The site on this target, a GGDEF domain-containing protein from Lactobacillales, is chemically mixed. Aromatic and aliphatic side chains lie among amides, acids and exposed loop backbone, so a binder has to cover greasy surface while compensating any polar group that it cuts off from water. The starting design is a 68-residue minibinder with two helices. All structures and binding effects described here are computed predictions, not measurements.

Target sequence: MFTYVSLWSAYYQDPLTEVYNRRKLNEYYAEVIQKDNLSIWVFVFDLDNFKSSNDTFGHAVGDQILIQFSNILMNEFPSNALVSRLGGDEFCVLLPETTHLDILRIQSNIVLKIQEFNLFGVSVSIGKTFARNPRYHELDELLVEADSNMYAQKKSKKIQSK

Starting binder: MPPFDPDSPDHRARRREFKERQRAQAPFDALLREARRLVNESGGDPESIEILQAVAEAFSEFRRARRR

Every swap is in the binder, and each mutant is built on the running best and compared with it.

## Mutant 1: Arg21His

Arg21His, in the first helix, ranks higher than the starting design. The arginine packs against target Glu18 and forms a salt bridge with it, whereas histidine offers a hydrogen bond. A shorter, less flexible donor may suit this loop carboxylate well enough to make a full charge unnecessary. This mutant becomes the running best.

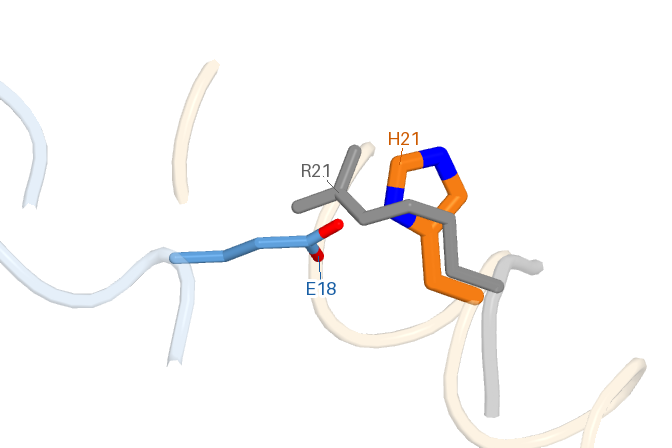
Arg21His beside target Glu18, with the old side chain gray, the new one orange and target residues blue, as in all the close-ups. Dashes in these pictures mark polar contacts in a single prediction; the text counts only contacts that most of the models share.

## Mutant 2: Phe4Leu

Phe4Leu, in the N-terminal loop, leaves the ranking about the same. Phenylalanine lies against target Tyr28, Ile33, Leu38, Asn80 and Pro96, while leucine keeps Tyr28 and picks up Lys24. The loop seems able to settle in more than one place. Phe4 stays.

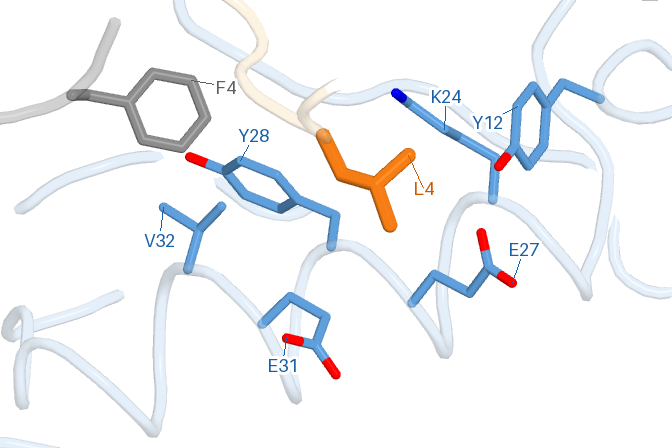
Phe4Leu near target Lys24, Glu27 and Tyr28, with the old binder laid onto the new pose.

## Mutant 3: Gln22Glu, Phe59Arg, Arg67Asn

Together, Gln22Glu, Phe59Arg and Arg67Asn rank far lower. In the first helix, Glu22 keeps glutamine's hydrogen bond to target Asn75 but loses the one to Asn71. In the second, Arg59 adds a hydrogen bond to the existing packing on target Gln64, and Asn67 gives up the salt bridge to target Glu18 with no steady replacement. The lost polar links may outweigh the gains, but no single swap can be blamed. None is kept.

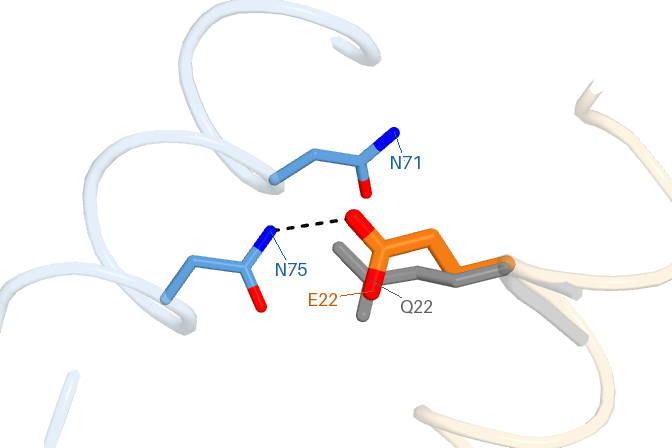
Gln22Glu with target Asn71 and Asn75.

## Mutant 4: Arg36Met

With Arg36Met, in the first helix, the ranking holds roughly level. Arginine packs on target Phe117 and hydrogen-bonds to its backbone; methionine rests on Phe120 instead. A flexible nonpolar chain suits this aromatic patch, and its packing plausibly offsets the lost bond. The running best is unchanged.

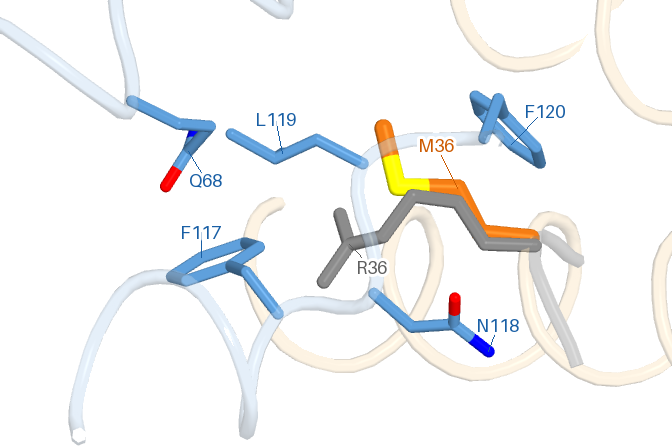
Arg36Met near target Phe117, Leu119 and Phe120.

## Mutant 5: Gln22Ile

Gln22Ile ranks far lower. Isoleucine still touches target Asn71, but cannot reproduce glutamine's hydrogen bonds to Asn71 and Asn75. Nearby, binder Lys19 loses its bond to target Asn75, and binder His21 its bond to target Glu18. A hydrocarbon facing these amides probably leaves them short of partners, so Gln22 remains.

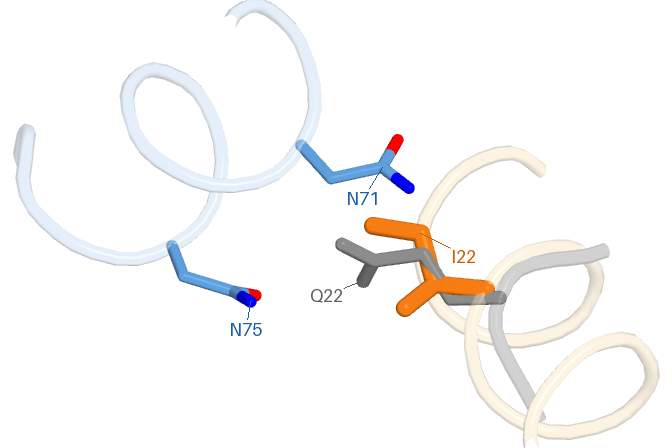
Gln22Ile facing target Asn71 and Asn75.

## Mutant 6: Phe18Leu, Arg36Phe, Leu52Tyr

The combination of Phe18Leu, Arg36Phe and Leu52Tyr ranks far below the running best. Phe18, in the first helix, spans target Glu18, Val19, Asn71 and Met74, of which leucine reaches only Glu18. Phe36 leaves target Phe117 for Asn118 and Phe120, while Tyr52, in the second helix, keeps leucine's contacts with target Val61 and Phe120. Binder His21 and Arg63 also lose their polar links to target Glu18. Losing the broad ring at position 18 is a plausible cause, though it is not tested alone. All three swaps are dropped.

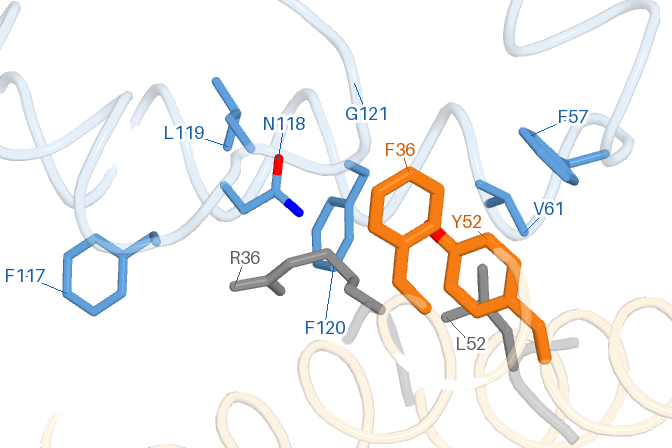
Arg36Phe and Leu52Tyr near target Val61, Phe117, Asn118 and Phe120.

## Mutant 7: Phe59Ala

Phe59Ala ranks higher. The phenylalanine ring packs against target Gln64, which alanine only grazes, so added contact does not explain the gain. The ring may be a poor neighbour for a polar amide, and alanine also favors helix formation. Ala59 joins His21 in the running best.

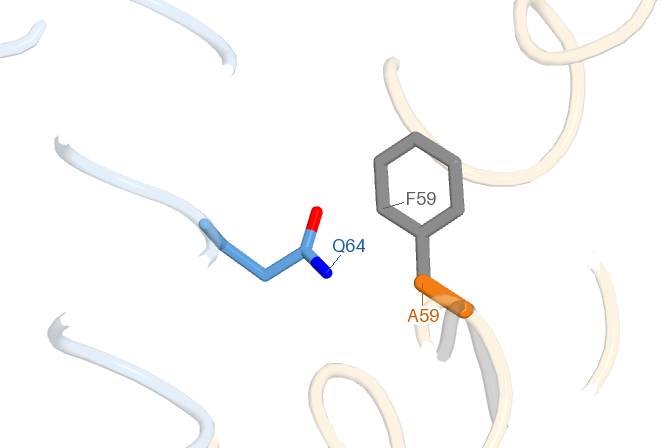
Phe59Ala beside target Gln64.

## Mutant 8: Met1Ile

Met1Ile makes little difference to the ranking. Neither side chain holds a steady contact with the target, as might be expected at a loose chain end. Met1 is retained.

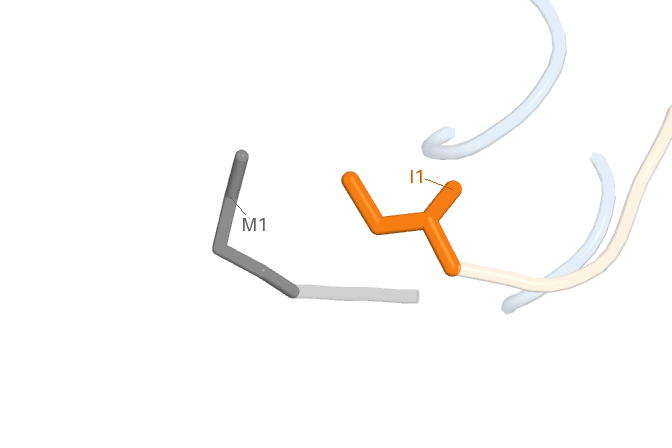
Met1Ile, with the old binder laid onto the new pose and no target residue close enough to draw.

## Mutant 9: Leu32Arg

Leu32Arg sends the design far lower in the ranking. Leucine, in the first helix, packs against target Gln64; with arginine, no reliable bound arrangement is predicted. A long, charged side chain probably cannot be accommodated where this helix meets the target's. Leu32 stays.

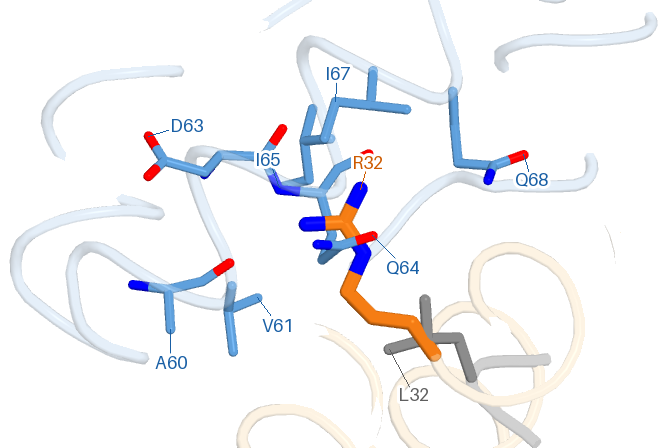
Leu32Arg laid onto the earlier design's pose, near target Val61, Gln64 and Gln68.

## Mutant 10: Gln22His, Arg36Asp, Arg63His

A mutant carrying Gln22His, Arg36Asp and Arg63His ranks far lower. His22 hydrogen-bonds to target Asn71 instead of Asn75. Asp36 trades target Phe117 and Leu119 for a hydrogen bond to Asn118 and contact with Phe120, placing a carboxylate by a greasy patch. His63, in the second helix, still bonds to the backbone of target Leu16 and packs on Ile67, but loses arginine's salt bridge to Glu18. Any of these could contribute, and none is carried forward.

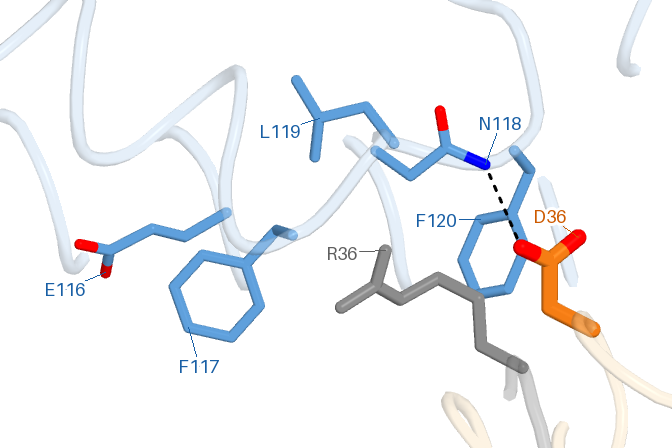
Arg36Asp near target Phe117, Asn118, Leu119 and Phe120.

## Mutant 11: Ala56Asp

Ala56Asp, in the second helix, ranks far lower. Alanine's methyl group sits against target Ala60 and Val61, and with aspartate the complex cannot be placed with confidence. The likely trouble is a larger, charged group forced into a close nonpolar contact. Ala56 is kept.

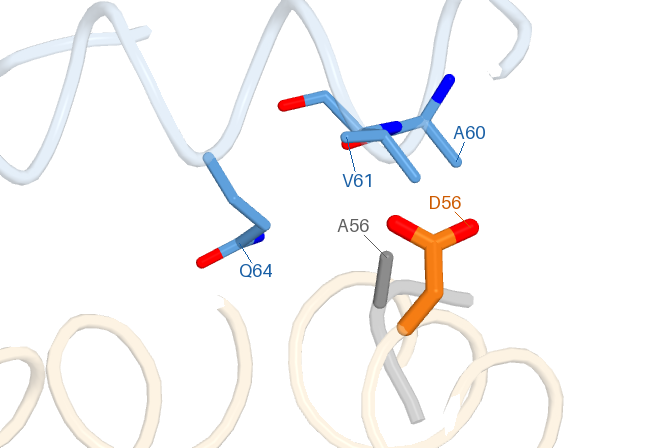
Ala56Asp laid onto the earlier design's pose, by target Ala60, Val61 and Gln64.

## Mutant 12: Ala56Tyr

Ala56Tyr also falls far lower, again without a dependable model of the complex. Tyrosine is uncharged, which suggests that bulk alone can spoil the approach to target Ala60 and Val61. The running best stands.

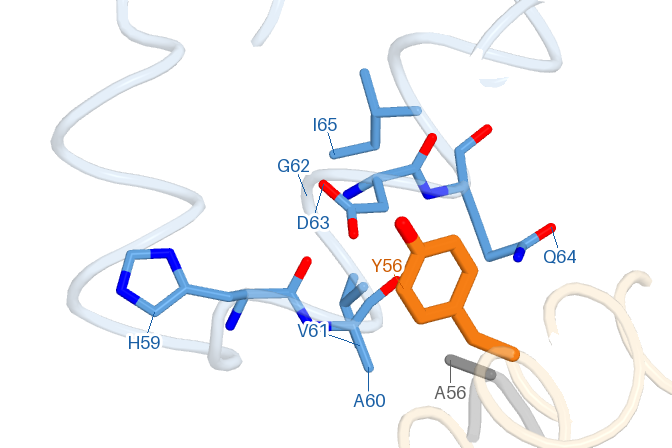
Ala56Tyr laid onto the earlier design's pose, against target Ala60, Val61 and Gln64.

## Mutant 13: His11Gly, Arg36Met, Asp45Ser

His11Gly, Arg36Met and Asp45Ser together rank higher. His11, in the first helix, only brushes target Tyr20, Ser79, Asn80 and Ala81, and glycine brushes just Tyr20. Met36 keeps arginine's packing on target Phe117 and Leu119 without the backbone hydrogen bond. Position 45, in the loop between the helices, has no steady target contact either way.

Elsewhere, binder Pro6 gains packing on target Tyr28 and Leu82, and binder Asp7 on target Asn80. Glycine may let the N-terminal loop settle closer, but the credit cannot be assigned, and Arg36Met alone was neutral in an earlier background. All three swaps enter the running best.

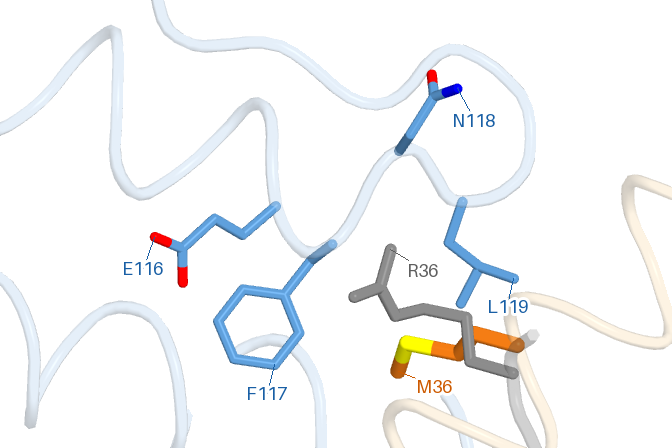
Arg36Met against target Phe117 and Leu119.

## Mutant 14: Gln22Ile

On this newer background, Gln22Ile ranks lower. Packing on target Asn71 survives, but the hydrogen bond to Asn75 goes. Binder Arg15 gains bonds to the backbone of target Pro78 and Ala81, which apparently do not compensate. Gln22 stays, its amide again seeming the better partner for asparagine.

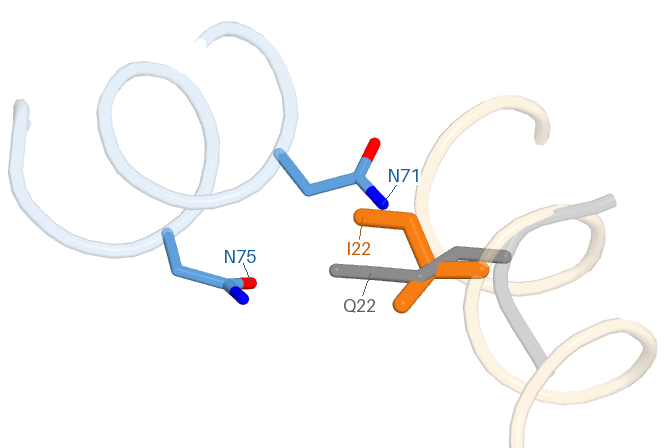
Gln22Ile beside target Asn71 and Asn75.

## Mutant 15: Ala56Leu

Ala56Leu ranks far lower. Leucine matches the nonpolar character of target Ala60 and Val61, yet alanine's packing there gives way to an uncertain complex. This points to lack of room, and the swap is discarded.

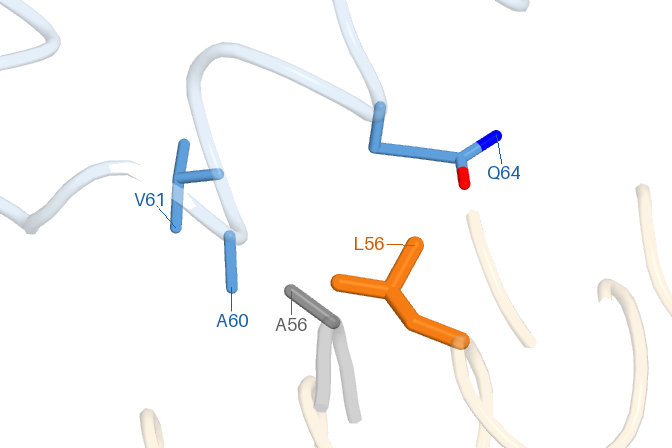
Ala56Leu with target Ala60, Val61 and Gln64.

## Mutant 16: Phe4Leu, His21Arg, Gln22Ile

Combining Phe4Leu, His21Arg and Gln22Ile gives a lower rank. Leu4 packs on target Glu27 as phenylalanine does, Arg21 replaces histidine's hydrogen bond to target Glu18 with a salt bridge, and Ile22 loses the bond to target Asn75. Gln22Ile alone lowers the rank on this background, so it could account for the result, although the return to arginine may contribute. None is adopted.

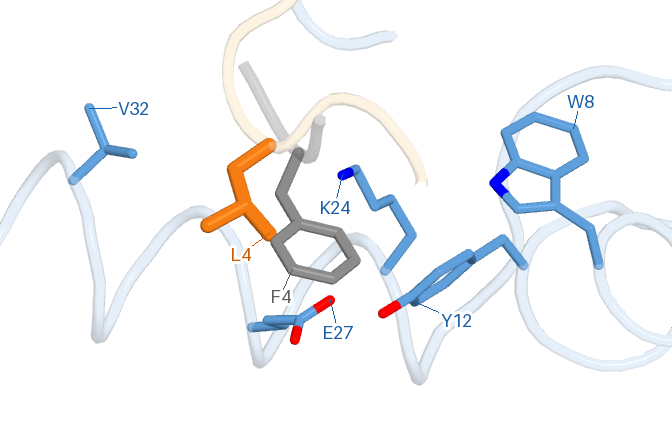
Phe4Leu near target Trp8, Lys24 and Glu27.

## Mutant 17: Arg33Lys

Arg33Lys, in the first helix, ranks about level with the running best. Both side chains pack on target Phe117, and lysine adds contact and a salt bridge with Glu116. The pair may gain little because water competes for both charges. Arg33 remains.

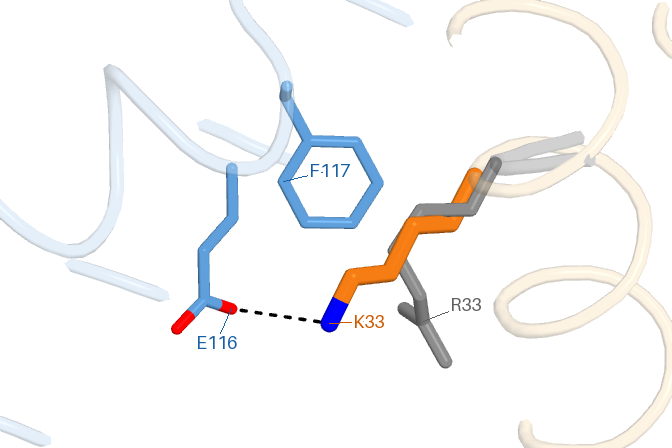
Arg33Lys with target Glu116 and Phe117.

## Mutant 18: Ala56Arg

With Ala56Arg the design ranks far lower, and no trustworthy bound arrangement emerges. Arginine's flexibility apparently cannot save it in the space that alanine fills against target Ala60 and Val61. Acidic, aromatic, aliphatic and basic replacements all fare alike, making size the simplest explanation. Ala56 stays.

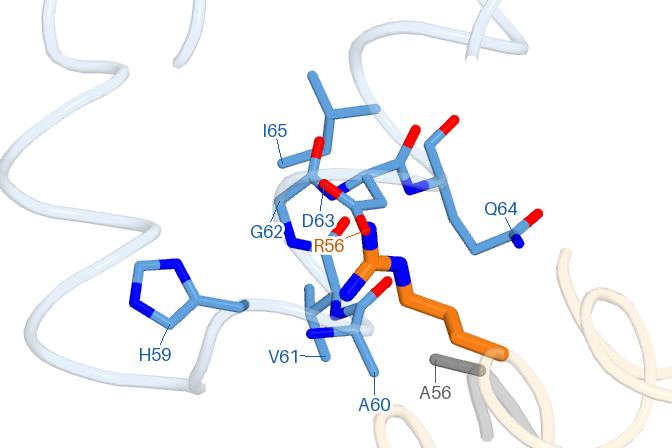
Ala56Arg laid onto the earlier design's pose, near target Ala60, Val61 and Gln64.

## What the target asks of a binder

The best design overall is mutant 13, which carries His11Gly, Arg21His, Arg36Met, Asp45Ser and Phe59Ala. It ranks far higher than the start, and its interface is predicted with confidence.

Final binder: MPPFDPDSPDGRARRREFKEHQRAQAPFDALLREAMRLVNESGGSPESIEILQAVAEAASEFRRARRR

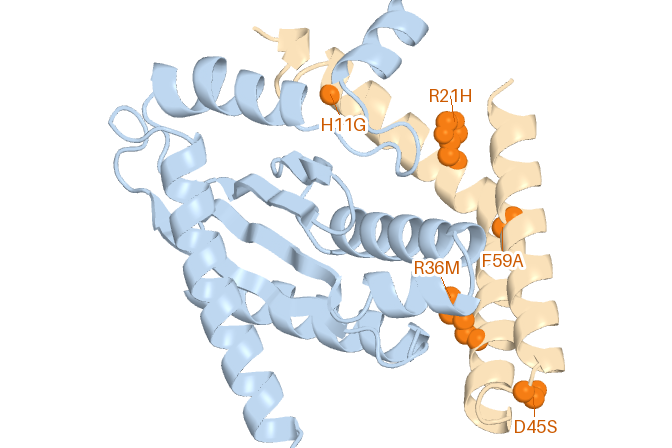
The whole final complex, with the target pale blue, the binder pale orange and side chains that differ from the start as orange spheres.

The predictions favor a close fit along the target helix running from Ala60 to Asn75. Binder position 56 needs to stay small, with alanine against target Ala60 and Val61. Leucine is preferred to arginine at binder position 32, against target Gln64 and Gln68, and alanine to phenylalanine at position 59. Further along, binder Gln22 supplies an amide for target Asn71 and Asn75.

At target Glu18, the predictions favor histidine at binder position 21. The modelled interface also uses binder Arg63 for a salt bridge to that acid, and binder Phe18 to cover target Val19 and Met74, though these are changed only in combinations. Binder Met36, Val39 and Ile49 cover the greasy surface formed by target Phe57, Phe117, Leu119 and Phe120, with arginine serving about as well at position 36. Conservative swaps at binder positions 1, 4 and 33 matter little.

The predictions argue against anything larger than alanine at position 56, arginine at 32 and a purely nonpolar side chain at 22. They also give no reason to add salt bridges or contact area for their own sake, since the design ranks higher after giving up one of each.